Side-chain changes in a nanobody designed against an HNH motif protein

The starting design is a 113-residue nanobody (VHH) that sits with all three of its CDR loops against a largely loop-built surface of the target. The target is an HNH endonuclease signature motif containing protein from the Terrabacteria group, possibly a single domain of it. All structures and binding outcomes here come from computation, not experiment.

Target sequence: VTSISSEVTDALGITQSAIANGGGSSGTNDESNFQEGLKQLNSKGVSYPEIKDPRTGKSIPMPEGELKTVPKDQRVEWNNATRSEFIKEWYDRGYETPEGGWEKYDIHHILPREYGGTNDFENLVPVERTIHQTQLNSWWQGY

Starting nanobody sequence: QVQLVESGGGLVQPGRSLRLSCAASGYTLSIFINAWYRQAPGKQRELVASIRDRDRTKYADSVKGRFTISRDNGKNTVYLQMNSLKPEDTAVYYCNVLGLDYWGQGTQVTVSS

Predicted structure:
Amino acid sequence: VTSISSEVTDALGITQSAIANGGGSSGTNDESNFQEGLKQLNSKGVSYPEIKDPRTGKSIPMPEGELKTVPKDQRVEWNNATRSEFIKEWYDRGYETPEGGWEKYDIHHILPREYGGTNDFENLVPVERTIHQTQLNSWWQGY
Amino acid sequence: QVQLVESGGGLVQPGRSLRLSCAASGYTLSIFINAWYRQAPGKQRELVASIRDRDRTKYADSVKGRFTISRDNGKNTVYLQMNSLKPEDTAVYYCNVLGLDYWGQGTQVTVSS
Repeated sequence: VTSISSEVTDALGITQSAIANGGGSSGTNDESNFQEGLKQLNSKGVSYPEIKDPRTGKSIPMPEGELKTVPKDQRVEWNNATRSEFIKEWYDRGYETPEGGWEKYDIHHILPREYGGTNDFENLVPVERTIHQTQLNSWWQGY
Repeated sequence: QVQLVESGGGLVQPGRSLRLSCAASGYTLSIFINAWYRQAPGKQRELVASIRDRDRTKYADSVKGRFTISRDNGKNTVYLQMNSLKPEDTAVYYCNVLGLDYWGQGTQVTVSS
């Protein structure tokens, strides 16, 4: 249900990019412009949220690729110690405390743990707790 | 898209070493857990080693103490150092990024006297 075309186009490999590969159509360039107005949808039809990464000022990217769940025993752990490791590295890299203090923030995995995401700095981003829960977590639940 | 290219396989005598490389392109490998699998003739593919954040690793019992997985984030490359090779290590070795269904063509490792 994420995008209208993906599950209903089970004929002929149209499911993914056959629409863009529909031969000779100018759609590749034009579809790129249209797709700036169309966001990646999850299975509930909700667009990937546009939430800024405070390190870059740009939106947190959605990981590319068809993601598959990873067995629980292969996932990284997330706990108070790993959170503290991230916060220490945040300051080591010269970033300031987020507005309102760390207690207002969850540390979001850009690639979620259930899909094999790591605790490396590049995969972690502080997000205000309410926004994280209601937008990012909600979106991923419908992935 | 992520592209994965394995290299470094070959024919070696028992007791010798090989180093496999898995070069990634098109995406930053450090946000994914990386793994090496192998498939011997007539057997199912099995996990050999995985590397998690901050160099935390897991190994199959059959290779512990002999194989070492590592990565170089600056080169976007994952390695498998295989020491003290045995004939039962003979297999095609594949790198894989957990959470994605991408497999390269693999690299053959043959250990025989």

Residues are numbered sequentially along each chain, not by an antibody scheme. The binder's CDR1 lies along the target loop containing Gly116 and Thr118, CDR2 reaches Val76 and the helical residues Glu85 and Glu89, and CDR3 follows the loop from Gly65 to Val70. Each variant is compared with the baseline, the best design up to that point.

The first variant, F32N, replaces a CDR1 phenylalanine that rests against the target's Leu111. Applied to the baseline, it is predicted to disfavor binding strongly. The variant finds no reliable placement on the target, probably because a small polar amide is a poor partner for leucine. The starting design remains the baseline.

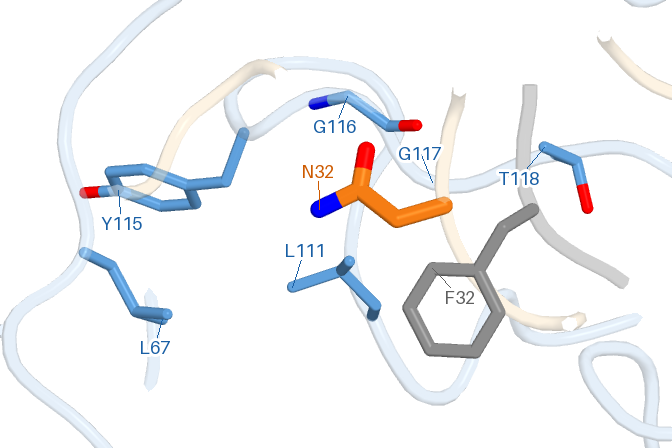
F32N near target Leu67, Leu111 and Gly116, with the old side chain in gray, the new one in orange and target residues in blue. Only one of the repeated predictions is pictured each time, with dashes for its possible hydrogen bonds; the text follows the consensus of the predictions, so the two can differ.

The next variant pairs Y27S in CDR1 with R52H in CDR2. Tyr27 has no consistent target contact, while Arg52 hydrogen-bonds to the target's Arg75 backbone and lies against Val76. Grafting both onto the baseline loosens its predicted grip. Ser27 is also unengaged, and the binder shifts: His52 meets Gln74 and Val76 and makes a backbone hydrogen bond with Asn119, while the binder's Ile33 leaves Val76. Histidine may be too short to replace arginine, but the two changes are not separated, and both are dropped.

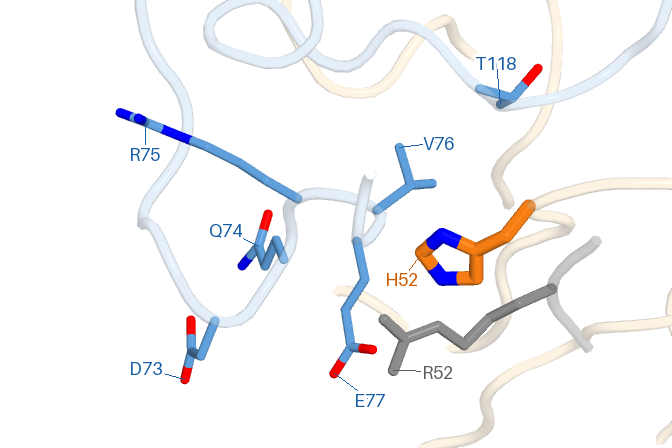
R52H beside target Gln74, Arg75 and Val76.

L98Y alters a CDR3 leucine that touches the target's Val70 and Gln74. The expected effect on affinity is strongly detrimental. No dependable pose emerges, which suggests that the site cannot accommodate a large ring with a polar tip. Leu98 stays.

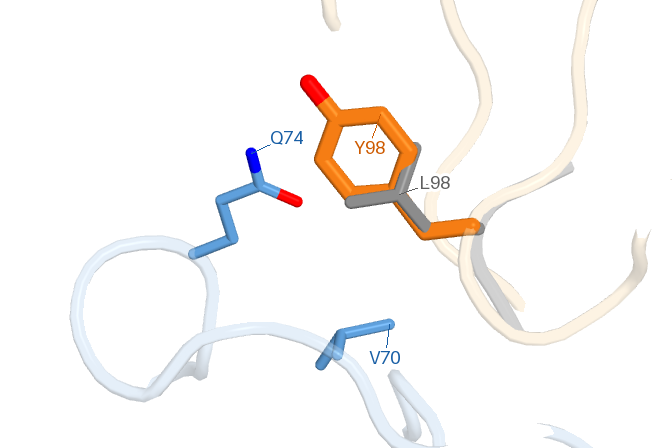
L98Y with target Val70 and Gln74.

I33K acts on a CDR1 isoleucine that contacts the target's Val76 and Gly116 and shares a backbone hydrogen bond with the latter. In the model it heavily disfavors binding, and the complex has no well-defined arrangement. Lysine would bring a charge to a nonpolar contact, where shedding its water is likely to be costly. The change is discarded.

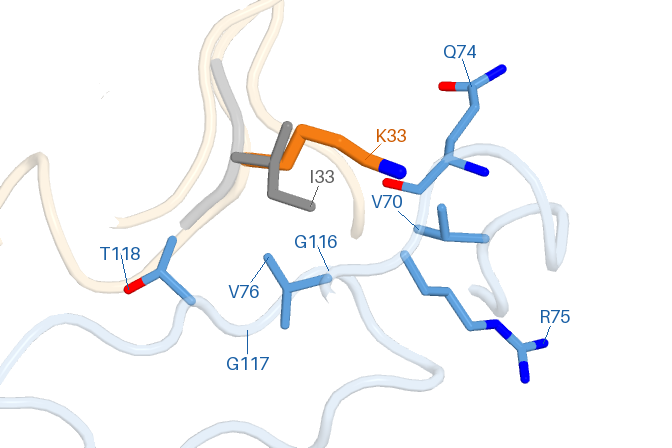
I33K near target Val76 and Gly116, with the variant laid onto the baseline pose.

F32Q returns to the binder's phenylalanine beside target Leu111. The computed grip is much looser, and the binder's position is again uncertain. Glutamine reaches farther than asparagine but apparently cannot supply the ring's hydrophobic surface either, so Phe32 is retained.

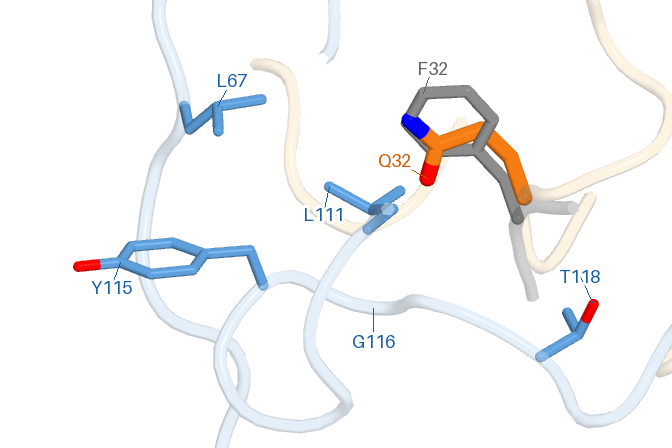
F32Q among target Leu67, Leu111 and Tyr115.

R54T removes a CDR2 arginine that forms salt bridges with the target's Glu85 and Glu89. The predicted effect on affinity is severely detrimental, with no trustworthy pose. Threonine has neither the charge nor the reach of arginine, so losing this acidic anchor is the likely cause. The baseline is unchanged.

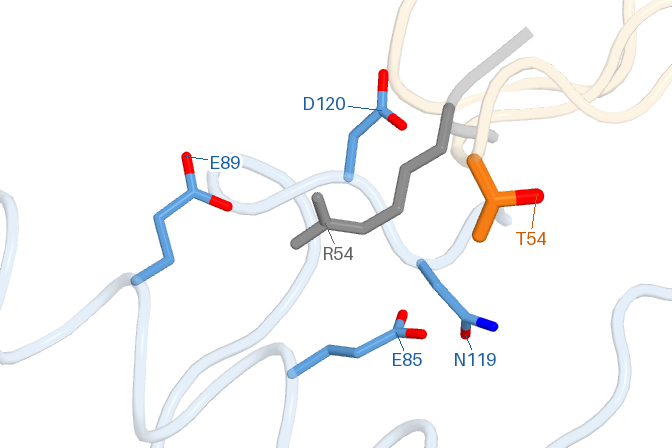
R54T near target Glu85 and Glu89, with the variant laid onto the baseline pose.

F32S puts a very small residue in place of the ring that contacts target Leu111. It is predicted to disfavor binding, though less than the amides do. Ser32 only grazes Leu111, Gly116 and Thr118, and the binder moves. Its Val2 gains contact with target Glu64, and its Ile31 and Asp101 gain backbone hydrogen bonds with Thr118 and Glu66. However, Ser30 loses its bond to Thr118, and Ile33 loses both its Val76 contact and its bond to Gly116. The rearrangement seems to compensate only partly for the missing ring, and it is not adopted.

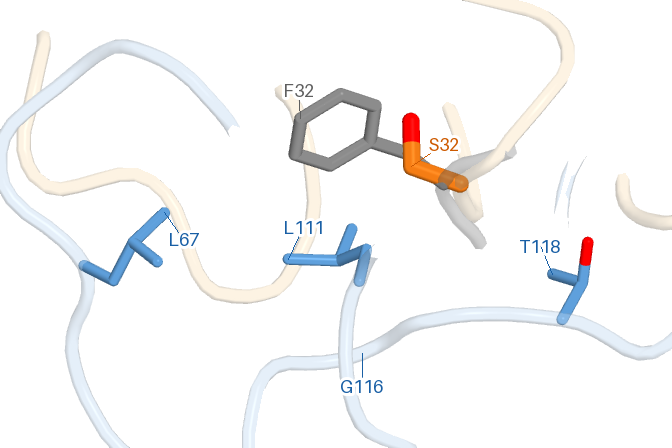
F32S with target Leu111, Gly116 and Thr118.

I33V and L98K together alter the binder's contacts with target Val76 and Gly116, and with Val70 and Gln74, respectively. Adding them greatly loosens the modelled grip and leaves no credible pose. A shortened side chain at position 33 or a charge beside Val70 could each be responsible. Neither is kept.

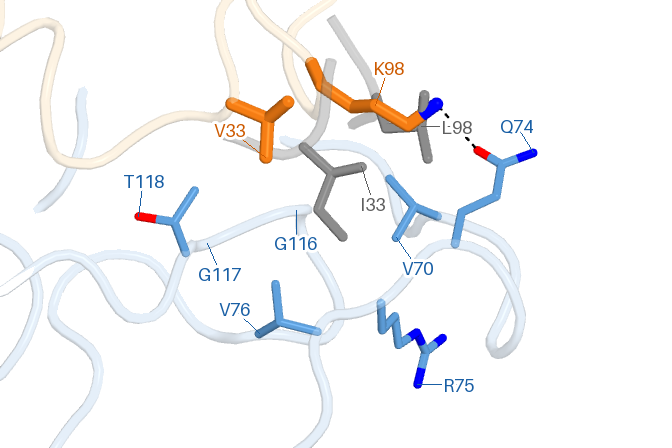
I33V and L98K near target Val70, Gln74, Val76 and Gly116.

L100F enlarges a CDR3 leucine that lies against the target's Gly65. Affinity is expected to suffer greatly, and the binder cannot be placed with confidence. Because glycine has no side chain, this contact is with the target's main chain, which may suit a flexible leucine better than a rigid ring. Leu100 stays.

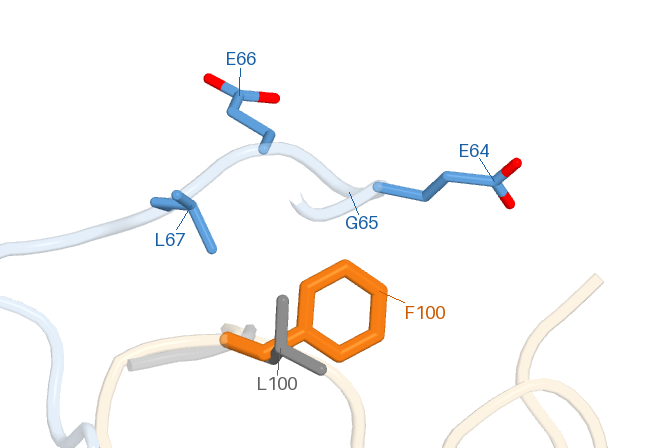
L100F beside target Glu64 to Leu67, with the variant laid onto the baseline pose.

G99T adds a side chain to the CDR3 glycine whose backbone hydrogen-bonds with that of target Lys68. The calculation finds that this strongly disfavors binding, and it yields no settled pose. A branched residue could crowd the closely paired backbones or prevent a conformation open to glycine. The change is dropped.

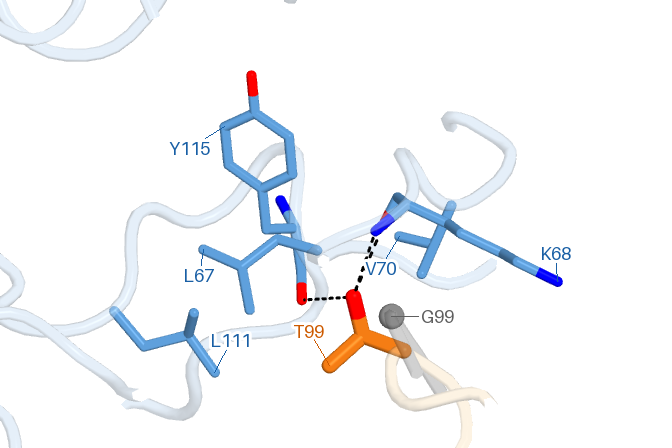
G99T near target Lys68, Val70 and Tyr115.

I31L alters a CDR1 residue that touches the target's Leu111, Glu122 and Asn123 and pairs its backbone with Thr118. Grafting it onto the baseline improves the predicted grip. Leu31 keeps the same partners, so the contacts alone do not explain the gain, although moving the branch point away from the backbone may ease the fit. This variant becomes the baseline. In it, the binder's Phe32 also touches target Leu67, and its Asp101 forms a salt bridge with Lys68.

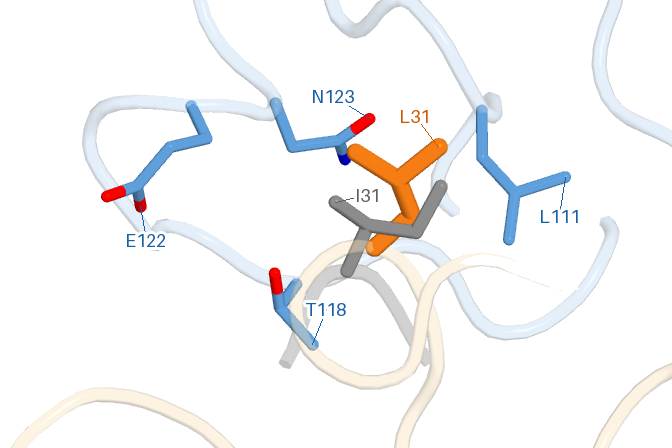
I31L with target Leu111, Thr118, Glu122 and Asn123.

F32I and I33L change neighboring CDR1 residues, the first in contact with target Leu67 and Leu111, the second with Val76 and Gly116. Their expected effect on affinity is strongly detrimental. Ile32 retains only Leu111, and Leu33 keeps its Gly116 interactions but loses Val76. The pose shifts, costing the binder's Arg54 a backbone hydrogen bond to Asp120 and its Arg56 a salt bridge with Glu85. Shape evidently matters as well as hydrophobicity, though neither change can be singled out. Both are set aside.

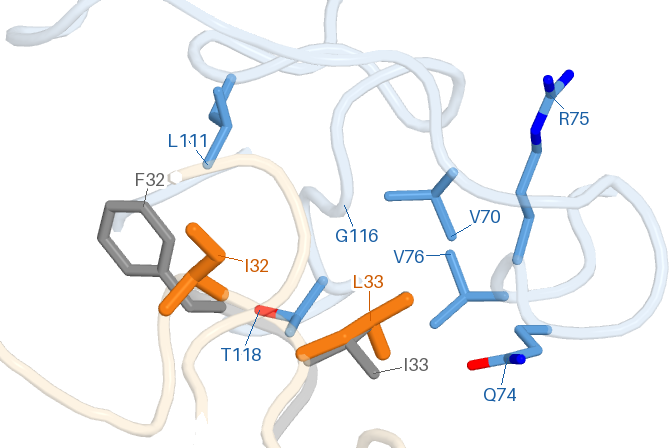
F32I and I33L near target Val76, Leu111 and Gly116, with the baseline binder laid onto the new pose.

R52V and D101Q replace two charged binder residues. Arg52 engages the target's Arg75 backbone and Val76, and Asp101 in CDR3 pairs with Lys68. Applied together, they are predicted to disfavor binding. Val52 still touches Val76 and Gln101 still touches Lys68, but the hydrogen bond and salt bridge are gone. Either loss could account for the decline, and the baseline stands.

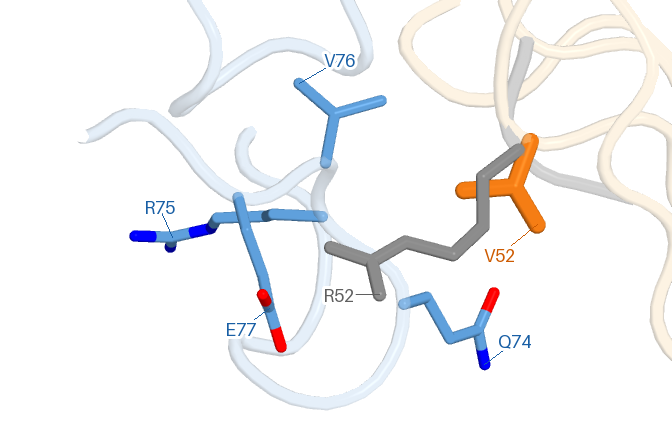
R52V beside target Gln74, Arg75 and Val76.

G99A adds only a methyl group to the binder's glycine paired with target Lys68. It loosens the computed grip considerably. The backbone hydrogen bond survives and Ala99 gains contact with Tyr115, so no lost interaction explains the result. Together with G99T, it suggests a need for glycine's small size or backbone freedom, and Gly99 is retained.

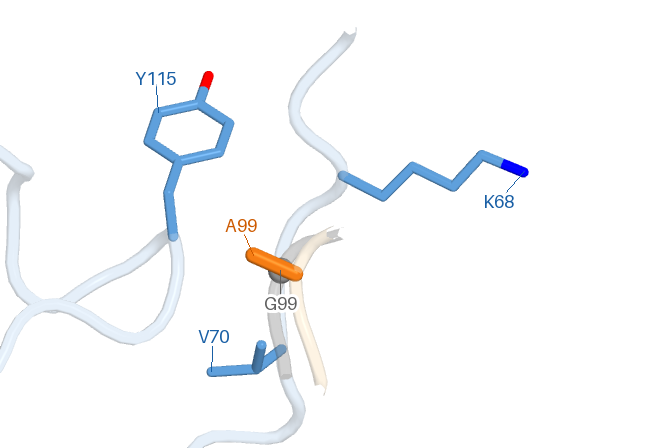
G99A with target Lys68, Val70 and Tyr115.

L100Y replaces the binder's leucine over target Gly65 with a hydroxyl-bearing ring. The predicted effect on affinity is very unfavorable. Tyr100 hydrogen-bonds to the Glu64 backbone and leans on Leu67, while the binder's Phe32 loses its own contact with Leu67. The ring may disturb existing packing more than its new contacts repay. It is not carried forward.

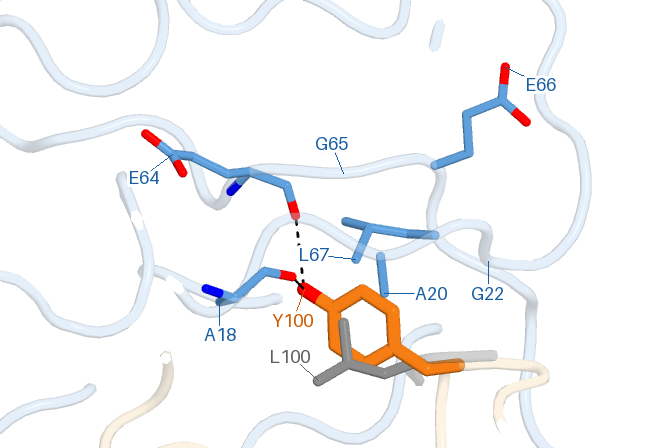
L100Y near target Glu64, Gly65 and Leu67, with the baseline binder laid onto the new pose.

L31I and R56K restore the original residue facing target Leu111, Glu122 and Asn123 and shorten the CDR2 arginine paired with Glu85. The combination disfavors binding in the model. Ile31 keeps its backbone bond with Thr118 and touches Glu122 and Asn123, but not Leu111, and Lys56 has no lasting contact. Undoing I31L probably contributes, so the cost of losing the salt bridge is unclear. Leu31 and Arg56 stay.

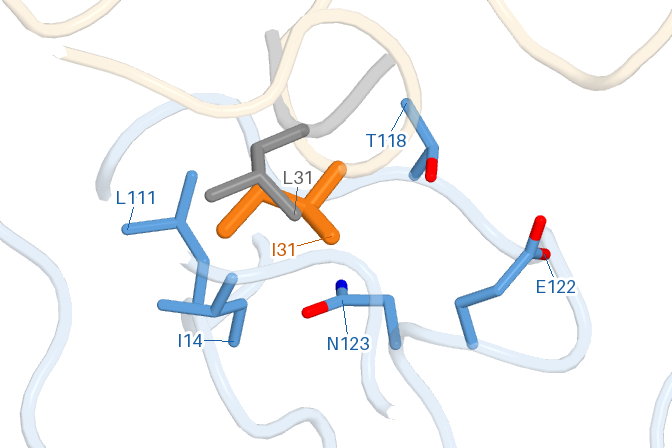
L31I with target Leu111, Thr118, Glu122 and Asn123.

L100H sets a smaller, more polar ring where the binder's leucine meets target Gly65. The modelled grip is far weaker, and no reliable pose is found. All three rings tried here fare badly, which points to shape more than polarity. The baseline keeps its leucine.

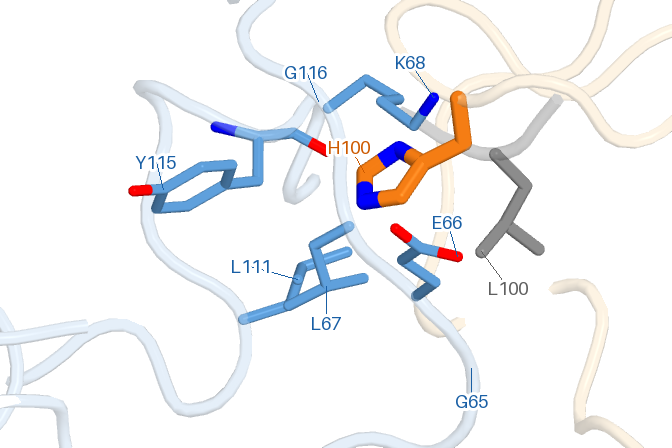
L100H near target Gly65, Leu67 and Lys68, with the variant laid onto the baseline pose.

D55F and L98P change a CDR2 aspartate with no consistent target contact and the CDR3 leucine against target Val70 and Gln74. Their expected effect on affinity is beneficial. Phe55 only brushes Glu89, while Pro98 keeps Val70 and gives up Gln74. Removing a negative charge near the acidic helix may help, as may stiffening CDR3 with a compact nonpolar residue, but neither change is tested alone. Both are carried forward.

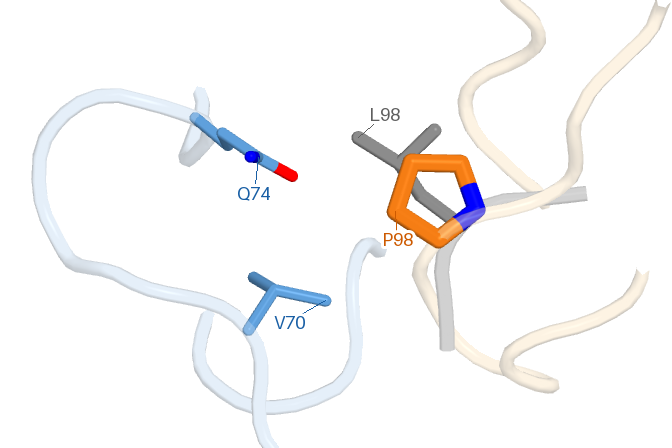
L98P with target Val70 and Gln74.

This last variant, carrying I31L, D55F and L98P, is the best design overall. It is predicted to bind far better than the starting design, and its interface is modelled with confidence.

Final nanobody sequence: QVQLVESGGGLVQPGRSLRLSCAASGYTLSLFINAWYRQAPGKQRELVASIRDRFRTKYADSVKGRFTISRDNGKNTVYLQMNSLKPEDTAVYYCNVPGLDYWGQGTQVTVSS

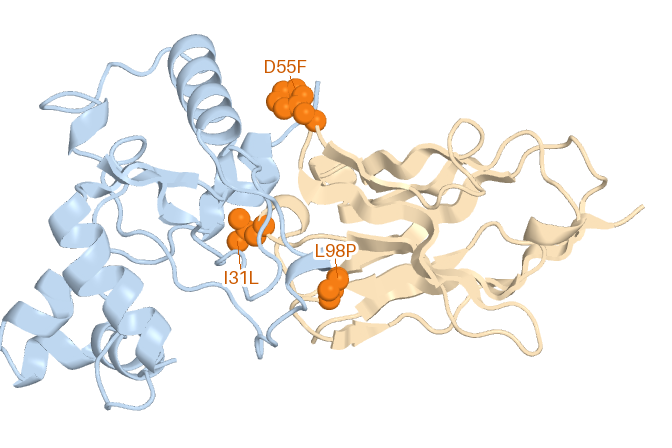
The final complex, with the target in pale blue, the binder in pale orange and side chains that differ from the start as orange spheres.

Against this target, the predictions favor closely fitted nonpolar side chains in CDR1: leucine at position 31 against target Leu111 and Asn123, phenylalanine at 32 against Leu67 and Leu111, and isoleucine at 33 against Val76 and Gly116. Backbone hydrogen bonds with target Gly116 and Thr118 accompany this packing. In CDR3 they favor a nonpolar, nonaromatic residue at 98 against Val70, glycine at 99 for backbone pairing with Lys68, and leucine at 100 over Gly65.

They also favor positive charge facing the target's acidic residues, most clearly the binder's Arg54, which pairs with Glu89 in the final design. Support for Arg52, Arg56, Asp101, Phe55 and Pro98 comes only from paired changes, and the salt bridge from framework Arg71 to target Asp120 is untested. The predictions argue against polar residues at 32, lysine at 33, tyrosine at 98, even a small side chain at 99 and aromatic rings at 100, including changes that add a new contact.